User: The target is an ABC transporter ATPase from an unclassified Bacteroidota.
Target sequence: MYAPFETMPANSKVWIYQSNRPFAEQELSAIENKLQNFVAGWTAHQADLKASFSIIDNYFIAIAVDESVNDASGCSVDKKVHFIKQLGNDLNIDFFDRMKVVVITDSGLLPVHVHKLNAEIENGKIHSNSLFYNTLVSNLNEFKAGWKVELQNSWPVQFINSELKSS
Starting nanobody, numbered sequentially from its first residue: QVQLVESGGGLVQAGGSLRLSCAASGFTLNDYLVYWYRQAPGKEREWVAAISGGSSTTEYADSVKGRFTISRDNAKNTVYLQMNSLKPEDTAVYYCYVIGQGTYWGQGTQVTVSA

A model of the two together, with the target as the first chain:
Amino acid sequence: MYAPFETMPANSKVWIYQSNRPFAEQELSAIENKLQNFVAGWTAHQADLKASFSIIDNYFIAIAVDESVNDASGCSVDKKVHFIKQLGNDLNIDFFDRMKVVVITDSGLLPVHVHKLNAEIENGKIHSNSLFYNTLVSNLNEFKAGWKVELQNSWPVQFINSELKSS
Amino acid sequence: QVQLVESGGGLVQAGGSLRLSCAASGFTLNDYLVYWYRQAPGKEREWVAAISGGSSTTEYADSVKGRFTISRDNAKNTVYLQMNSLKPEDTAVYYCYVIGQGTYWGQGTQVTVSA
């Protein structure tokens, strides 16, 4: 059961999928139609999930579930992952390259492999306090409170040498 | 509640093989990035292998490339580390580490490689 994304409660569960390339403008309608069809038919425990989606910055897909209506199940989560994988195959996109973070720079969005973070900080392309898109937020409250956060204040910090962190 | 349980460690002679398992409960591993880390006595914890969710990109530390293979069985919600051609310097406690909607460490499994 589809609901508009802006109407979803703050405690809605969310999953964010990061593309490995920007979506082309001509792809957006197909992506939206496939997402609409998936969300409209998405069920758990033999009942509809109240769910929504958003396409963000032509780079990310958010999927949200209002669990006050019906809880997502392990099976329903697996169906969502399978759908995203199939969507990626259709578009030649890898939505599961989670070893890359998308850093916001003056030159635009820069995908950086977590094991290359120190090198990119040392060469000055990014900084330990550069903002990135934290795709690991788990509910819409966290997402709306600000999912663009500093590398050093989120999970990528474990890949950054302590001498490179700023105060 | 989220739990990660490693198993499959033990004592093995150099050149031998072991397969480690990391079984998850309370969440679906297929959506997330999983690392194997190891910690030898008196050393810092270091990553050895990683696998991302979905169609699964893998990476290995240089010290284990060609000897270790990380894999995932989504039906069992389990990640594996196949360790071949083991060396005494591979002796460590091995941990799985999940980066999902939270970060989680397992309790570890001991691997001991005798000369």
């Amino acid at each position: 059961m589809y609901a508009p994304f802006e109407t979803m409660p703050a405690n809605s569960k969310v999953w964010i999928y990061q593309s490995n390339r920007p979506f082309a403008e001509q792809e957006l309608s197909a992506i939206e139609n496939k997402l609409q069809n998936f969300v409209a038919g998405w069920t758990a425990h033999q009942a509809d999930l109240k769910a929504s989606f958003s396409i963000i910055d032509n780079y990310f897909i958010a999927i949200a579930v209002d669990e006050s209506v019906n809880d997502a199940s392990g099976c329903s989560v697996d169906k969502k992952v399978h759908f995203i994988k199939q969507l990626g195959n259709d578009l030649n996109i890898d939505f599961f390259d989670r070893m890359k973070v998308v850093v916001i720079t003056d030159s635009g969005l820069l995908p950086v492999h977590v094991h290359k973070l120190n090198a990119e900080i040392e060469n000055g392309k990014i900084h330990s306090n550069s903002l990135f898109y934290n795709t690991l937020v788990s509910n819409l409250n966290e997402f709306k409170a600000g999912w663009k956060v500093e590398l050093q204040n989120s999970w990528p910090v474990q890949f950054i040498n302590s001498e490179l962190k700023s105060s | 509640q989220v739990q990660l349980v490693e198993s499959g460690g033990g004592l093995v002679q150099a050149g031998g093989s072991l397969r480690l398992s990391c079984a998850a409960s309370g969440f679906t591993l297929n959506d997330y990035l999983v690392y194997w880390y190891r910690q030898a006595p008196g050393k810092e914890r270091e990553w050895v292998a990683a696998i991302s969710g979905g169609s699964s990109t893998t990476e290995y530390a240089d010290s284990v490339k060609g000897r270790f293979t990380i894999s995932r069985d989504n039906a069992k919600n389990t990640v594996y580390l196949q360790m071949n051609s083991l060396k005494p310097e591979d002796t460590a406690v091995y941990y799985c580490y999940v980066i999902g909607q939270g970060t989680y460490w397992g309790q570890g499994t001991q691997v001991t490689v005798s000369a």
Both the structures and the binding outcomes here are computational estimates drawn from predicted interfaces; nothing has been measured. In trial 1 the parent is the starting design, and the substitution is Ile99→Leu in CDR3. Would it be a predicted gain or a loss for binding to the target?

Advisor: A large loss, by prediction, so the parent stays as it is. In the parent, the binder's Ile99 packs against the target's Trp155 and Phe159, a greasy, aromatic patch. With Leu99 the model no longer settles on a way for the nanobody to dock, so there are no new contacts to compare. Leucine is as hydrophobic as isoleucine and about the same size, so the contacts don't explain the drop. The different branching of the side chain may matter.

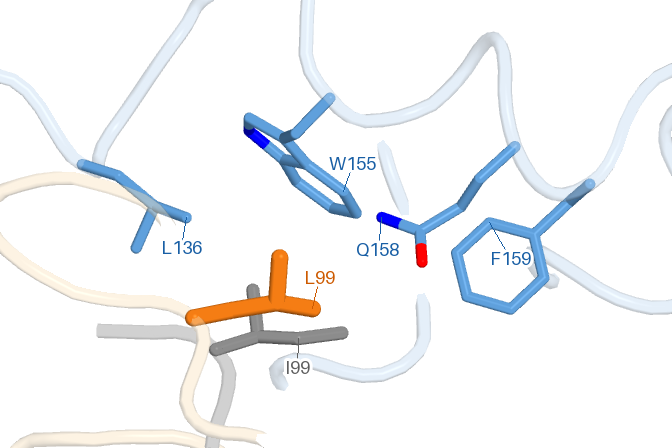
Close-up of Ile99→Leu, with the old side chain in gray, the new one in orange and the target's Leu136, Trp155, Gln158 and Phe159 in blue. Each close-up shows one of several predicted models, with close polar atoms joined by dashes; the text counts only contacts that most of the models share.

User: Trial 2 joins two neighbors in CDR2, Ile51→Val + Ser52→Thr. Does the variant lose affinity for the target?

Advisor: No, it is predicted to gain affinity, and it becomes the new parent. Position 51 hardly changes: isoleucine and valine both touch the target's Met99 only lightly. Position 52 changes more. Ser52 only grazes Phe96, Asp97, Arg98 and Met99, whereas the side chain of Thr52 hydrogen-bonds to the backbone of Phe96 and packs on Met99. Threonine's extra methyl group probably helps with that packing, but the two substitutions came together, so the credit can't be assigned for certain.

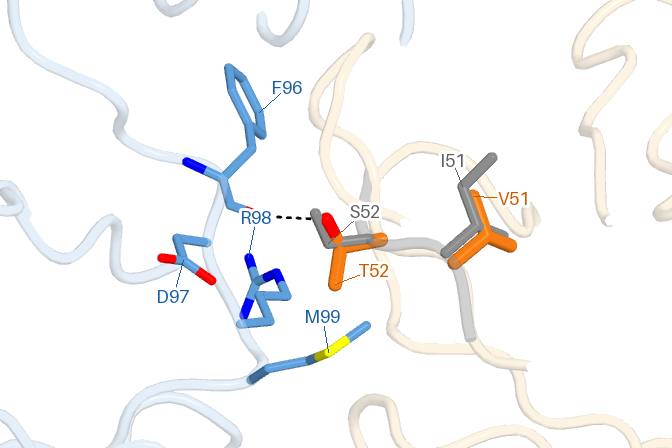
Close-up of Ile51→Val + Ser52→Thr beside the target's Phe96, Asp97, Arg98 and Met99.

User: Before I put trial 3, Asp31→Asn + Thr57→Val, on the order sheet, tell me: does it hurt predicted binding to the target?

Advisor: Yes, the model expects binding to suffer badly, and the parent is kept. Asp31, in CDR1, packs on the target's Phe96 and forms a salt bridge with Arg98, while its backbone also hydrogen-bonds to Arg98. Thr57, in CDR2, makes only light contact with Asp94 and Met99. The variant has no reliable predicted docking. Asparagine is close to aspartate in size but carries no charge, so losing the attraction to Arg98 is a likely cause. Thr57→Val was changed alongside it, however, and its share is unknown.

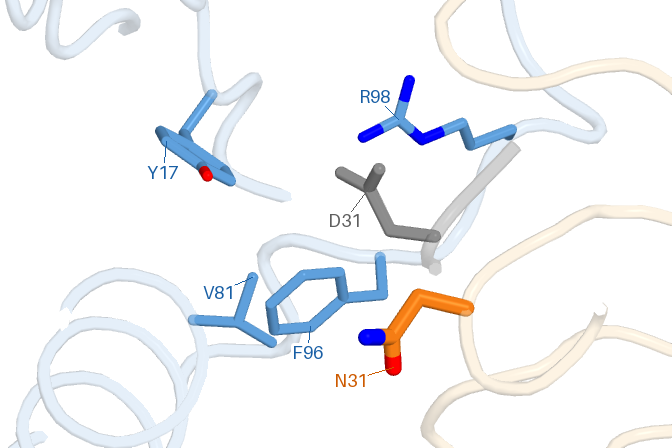
Close-up of Asp31→Asn, with the target's Tyr17, Val81, Phe96 and Arg98.

User: Trial 4 is Glu59→Asn, at the far end of CDR2. A predicted gain or a loss?

Advisor: A loss, and a large one in the predictions; the parent doesn't change. Glu59 packs on the target's Met99 and His113 and hydrogen-bonds to both His113 and His115. Once asparagine replaces it, the predicted complex loses its definition. Asparagine is shorter and uncharged, so it is probably a poor stand-in for a glutamate that serves two histidines at once.

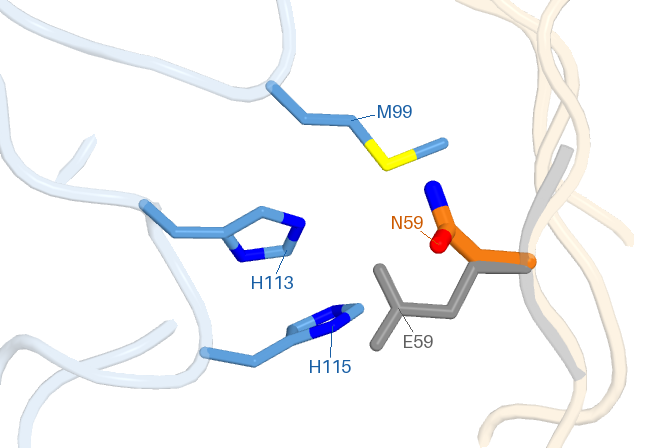
Close-up of Glu59→Asn, the variant laid onto the earlier design's pose, near the target's Met99, His113 and His115.

User: Trial 5 is Tyr35→Thr, in CDR1. Does this variant lose affinity for the target?

Advisor: Yes, much of it is lost by the model's estimate, and the parent remains. Tyr35 does two jobs: it hydrogen-bonds to the target's His115 and packs on His115 and Phe159. The threonine variant gives no dependable docked structure. Threonine keeps a hydroxyl group but has no aromatic ring and much less surface, so the packing against His115 and Phe159 is probably what it can't replace.

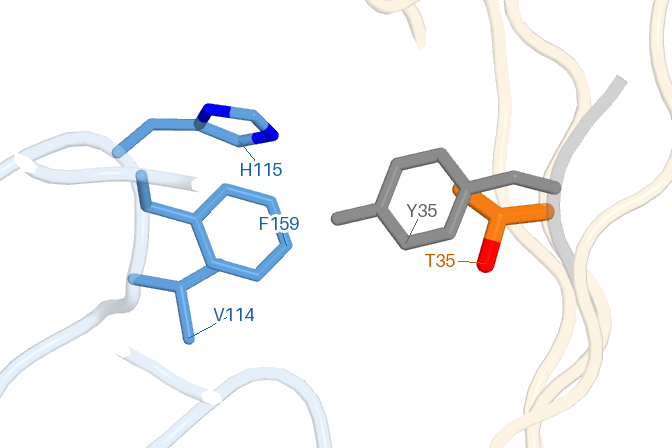
Close-up of Tyr35→Thr, with the target's Val114, His115 and Phe159.

User: Trial 6 returns to position 59 with Glu59→Arg. Before I put it on the order sheet, does it hurt predicted binding?

Advisor: Yes, severely, according to the model, and the parent stands. The contacts at stake are again the packing on the target's Met99 and His113 and the hydrogen bonds to His113 and His115. Arginine is long enough to reach across, yet the complex again can't be placed with confidence. It swaps a negative charge for a positive one, which is likely to suit a pair of histidines poorly. Together with asparagine's result, this suggests that length alone isn't enough here.

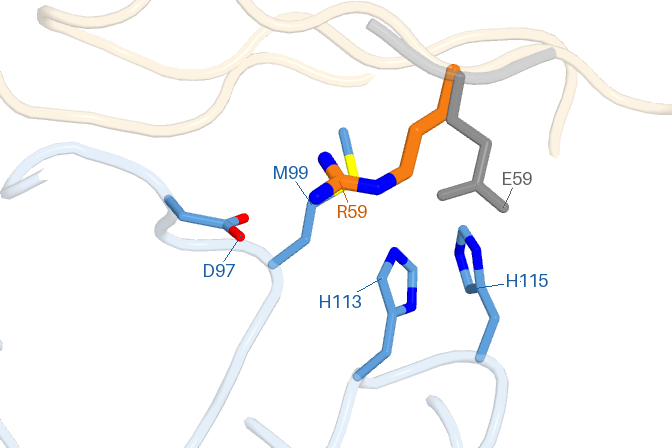
Close-up of Glu59→Arg, the variant laid onto the earlier design's pose, near the target's Asp97, Met99, His113 and His115.

User: Trial 7 is Ala50→Leu, at the start of CDR2. A gain or a loss, as predicted?

Advisor: A large predicted loss, so the parent carries on. Ala50 touches the target's Met99 only lightly, which might look like an invitation to fill space. With leucine there, though, the model finds no trustworthy arrangement of the two proteins. The likeliest reading is that the bulkier side chain doesn't fit at this spot.

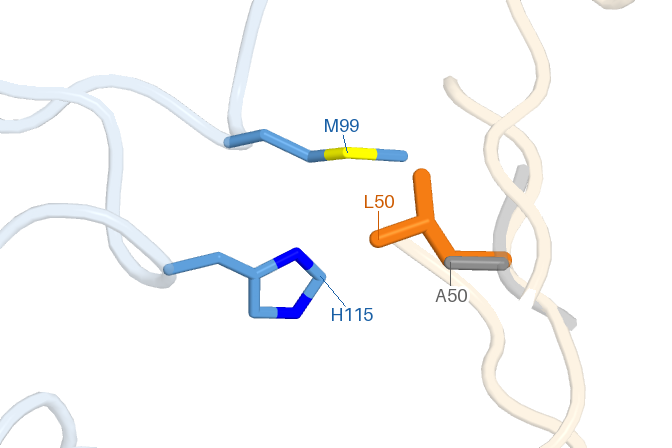
Close-up of Ala50→Leu, the variant laid onto the earlier design's pose, beside the target's Met99 and His115.

User: Trial 8 pairs a CDR1 change with a CDR2 change, Asn30→His + Ala50→Val. Does the variant lose affinity?

Advisor: Yes, affinity is predicted to drop, though less drastically than with Ala50→Leu, and the parent is retained. The local contacts actually grow. Asn30 packs on the target's Val81; His30 keeps that and adds packing and a hydrogen bond to Asp78. Val50 packs on Met99, where Ala50 only brushes it. Meanwhile, the binder's Asp31 loses its salt bridge with Arg98. The contacts don't settle why the sum is worse, nor which substitution is responsible.

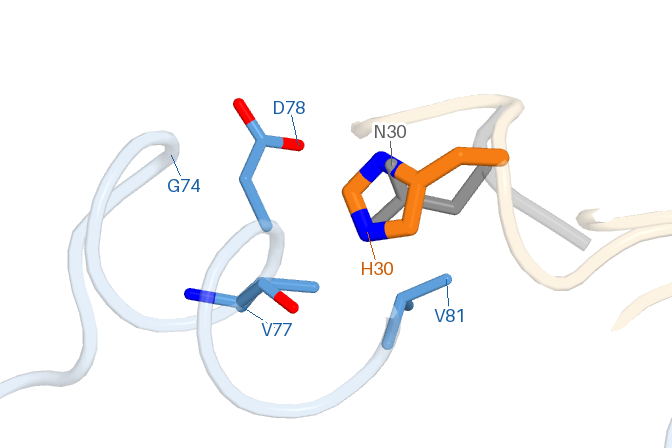
Close-up of Asn30→His, with the target's Gly74, Val77, Asp78 and Val81.

User: Trial 9 is Val51→Trp, in CDR2. Before it goes on the order sheet, does it hurt predicted binding to the target?

Advisor: No, it is essentially neutral in the predictions, and the parent keeps its valine. Val51 makes only slight contact with the target's Met99, and Trp51 holds no steady contact at all. Nearby, the backbone of the binder's Gly53 gains a hydrogen bond to Arg98. With so little riding on residue 51 in the first place, even a very large change in size probably has little to disturb.

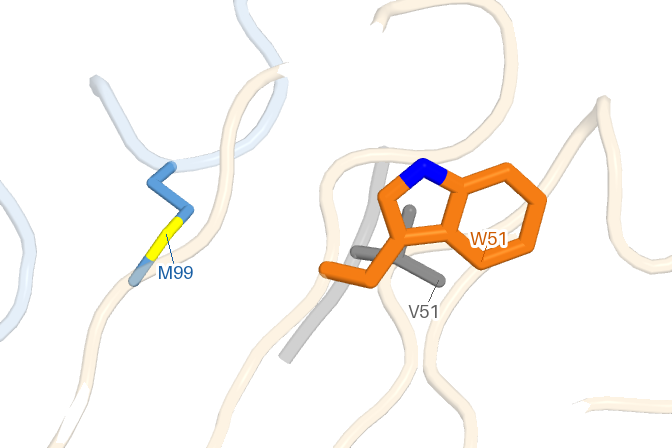
Close-up of Val51→Trp, with the target's Met99.

User: Trial 10 is Gly53→Pro, at the tip of CDR2. Would that be a predicted gain or a loss?

Advisor: A gain, by the model's reckoning, and proline joins the parent. Gly53 has no side chain and only skims the target's Phe96. Pro53 packs on both Phe96 and Arg98. The likely benefit is the added nonpolar surface, which suits an aromatic neighbor such as Phe96.

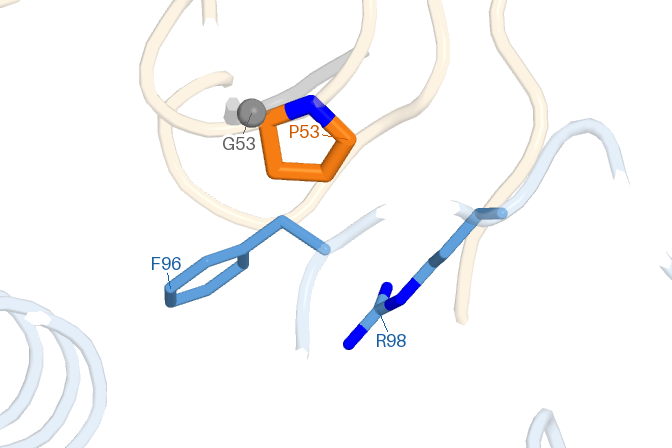
Close-up of Gly53→Pro, with the target's Phe96 and Arg98.

User: Trial 11 combines Asp31→Glu in CDR1 with Gln101→Asn in CDR3. Does the variant lose affinity for the target?

Advisor: Yes, some affinity is expected to go, and the parent holds its place. Asp31 now hydrogen-bonds to the target's Tyr17, packs on it and forms salt bridges with Lys80 and Arg98, with a backbone hydrogen bond to Arg98 as well. Glu31 keeps most of this and adds packing on Val81, but loses the salt bridge with Arg98. The side chain of Gln101 hydrogen-bonds to the backbones of Val14 and Val137; Asn101 keeps only the bond to Val14, along with the packing on Ser138. Asparagine's shorter reach may explain that missing bond. Elsewhere, Ile99 gains packing on Leu136 and Ala50 loses its packing on Met99. Which substitution costs more can't be told.

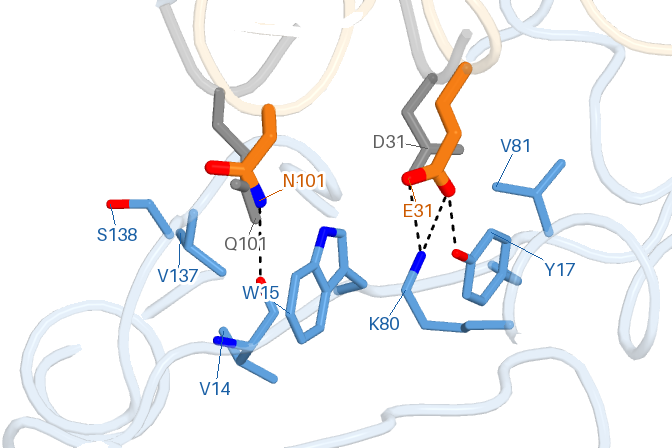
Close-up of Asp31→Glu + Gln101→Asn, with the target's Val14, Trp15, Tyr17, Lys80, Val81, Val137 and Ser138.

User: Trial 12 is Asn30→Tyr, in CDR1. Before I order it, does it hurt predicted binding?

Advisor: No, the model sees it as about level with the parent, which therefore stays. Asn30 hydrogen-bonds to the target's Asp78. Tyr30 gives up that bond and packs on Asp78 and Val81 instead, while the binder's Asp31 loses its salt bridge with Arg98. The gain in packing may roughly offset the lost polar contacts.

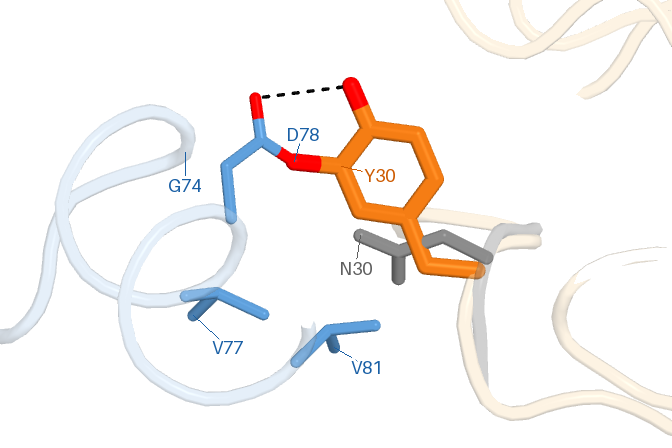
Close-up of Asn30→Tyr, with the target's Gly74, Val77, Asp78 and Val81.

User: Trial 13 repeats Ile99→Leu, now on a parent carrying Val51, Thr52 and Pro53. A gain or a loss this time?

Advisor: A loss, again large in the predictions, and the parent keeps isoleucine. Ile99 still packs on the target's Trp155 and Phe159, and leucine again leaves the model without a convincing docked complex. The CDR2 changes don't rescue it. As before, the contacts alone don't say why two such similar side chains fare so differently.

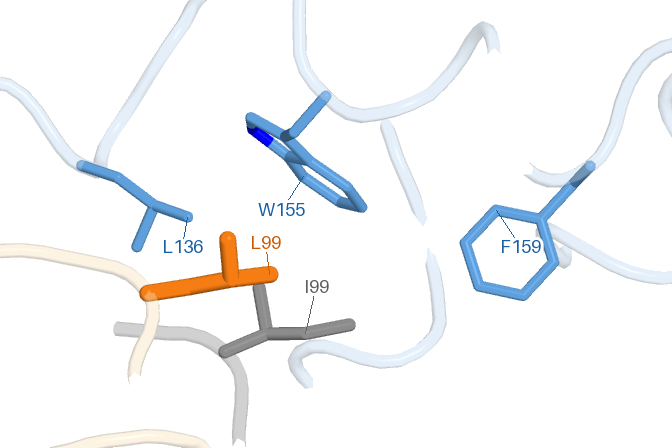
Close-up of Ile99→Leu on the updated parent, with the target's Leu136, Trp155 and Phe159.

User: Trial 14 is Gly100→Trp, right next door in CDR3. Does the variant lose affinity?

Advisor: Yes, heavily, the model predicts, so the parent goes on unaltered. Gly100 makes only faint contact with the target's Leu136. Replacing it with tryptophan, the largest side chain, leaves no predicted pose worth trusting. The added bulk probably has no room between Ile99 and Gln101, which both contact the target.

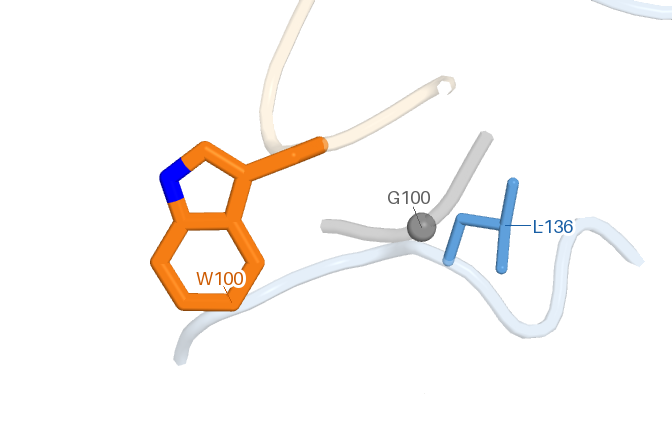
Close-up of Gly100→Trp, the variant laid onto the earlier design's pose, near the target's Leu136.

User: Trial 15 is Gly54→Tyr, beside Pro53 in CDR2. Before I put it on the order sheet, does it hurt predicted binding to the target?

Advisor: No, it is predicted to help, and tyrosine enters the parent. Gly54 offers only a backbone hydrogen bond to the target's Lys85. Tyr54 packs on Val81, Lys85 and Phe96, and the backbone of Ile99 gains a hydrogen bond to Arg98. There is a price: Asn30 loses its hydrogen bond to Asp78, and Asp31 loses both its hydrogen bond to Tyr17 and its salt bridge with Lys80. The broad aromatic contact of Tyr54 probably outweighs those losses.

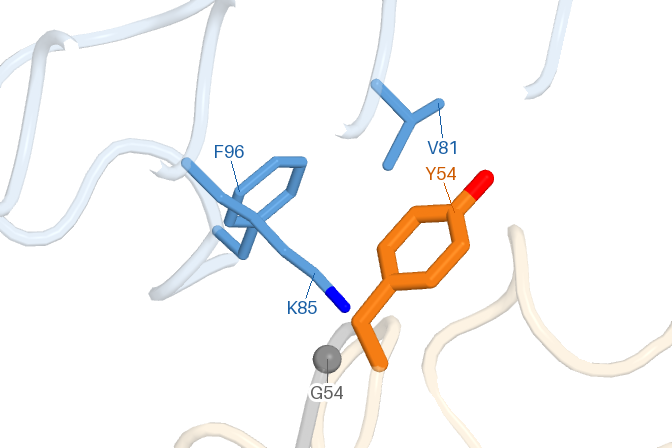
Close-up of Gly54→Tyr, with the target's Val81, Lys85 and Phe96.

User: Trial 16 is Leu33→Trp, in CDR1. A predicted gain or a loss?

Advisor: A loss, and a large one as modelled; the parent keeps leucine. Leu33 packs on the target's Arg98 and Met99. With Trp33, the predicted docking falls apart. Tryptophan is also hydrophobic, so the likelier problem is its size.

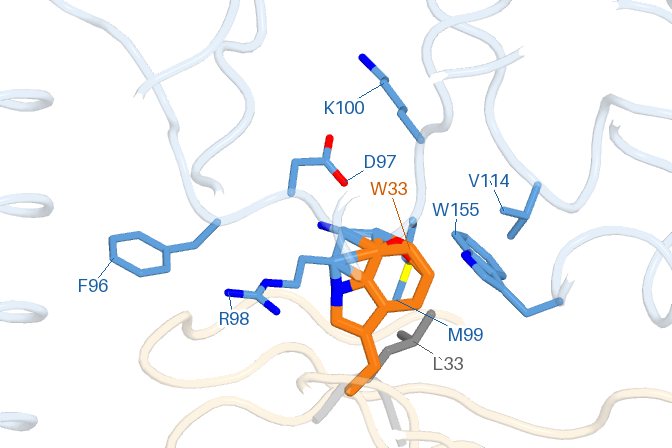
Close-up of Leu33→Trp, with the target's Phe96, Asp97, Arg98, Met99, Lys100, Val114 and Trp155.

User: Trial 17 is Tyr54→Gly + Ser56→Gly, both in CDR2. Does this variant lose affinity for the target?

Advisor: Yes, a great deal of it, according to the predictions, and the parent is unchanged. Tyr54's packing on the target's Val81, Lys85 and Phe96 shrinks to a faint touch on Lys85 from Gly54. Ser56 has only light contacts with Asp94, Phe96 and Asp97, and Gly56 has no lasting ones. The backbone hydrogen bond from Ile99 to Arg98 disappears too. Losing the tyrosine ring is the likelier cause, given trial 15, but this pair doesn't separate the two changes.

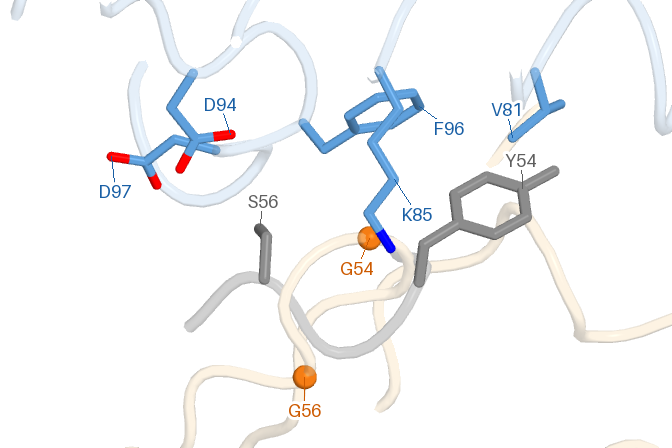
Close-up of Tyr54→Gly + Ser56→Gly, with the target's Val81, Lys85, Asp94, Phe96 and Asp97.

User: Which design stands as the best, then?

Advisor: The parent from trial 15, which is the starting nanobody with Ile51→Val, Ser52→Thr, Gly53→Pro and Gly54→Tyr. It is predicted to bind far better than the start.
Best design: QVQLVESGGGLVQAGGSLRLSCAASGFTLNDYLVYWYRQAPGKEREWVAAVTPYSSTTEYADSVKGRFTISRDNAKNTVYLQMNSLKPEDTAVYYCYVIGQGTYWGQGTQVTVSA

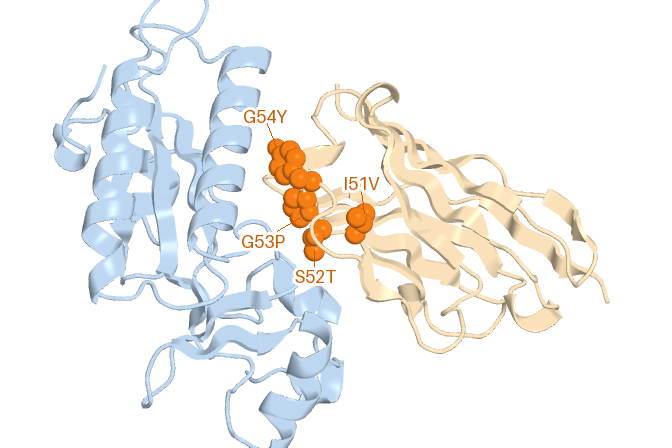
The whole complex, with the target in pale blue, the binder in pale orange and the side chains that differ from the start as orange spheres.

User: What does this target want from a binder?

Advisor: The predictions favor keeping the anchors and building at the tip of CDR2. Tyr35 and Glu59 meet the target's histidines: position 35 seems to need an aromatic ring that can also hydrogen-bond, and position 59 a side chain that is both long and negatively charged. Ile99 sits against Trp155 and Phe159, and even leucine fails there twice. Leu33 covers Arg98 and Met99, where tryptophan appears too big.

The gains all come from CDR2. Pro53 and Tyr54 add nonpolar and aromatic surface around Phe96, with Tyr54 reaching Val81 and Lys85 as well. Thr52 probably contributes through Phe96 and Met99, though it was only tested together with Val51. Position 51 itself looks tolerant, since tryptophan there is neutral.

Bulk is best avoided at Ala50 and Gly100. At position 31 aspartate is the safer choice: both replacements did worse, but each came with a second change. The same doubt applies to Gln101, whose side chain bonds to the backbones of Val14 and Val137. Position 30 offers no clear gain: tyrosine is neutral, and histidine was tried only alongside Ala50→Val, in a variant that did worse.

More contacts don't guarantee a better prediction, as trial 8 shows. What the model rewards here is well-fitted packing around Phe96 with the anchors left intact.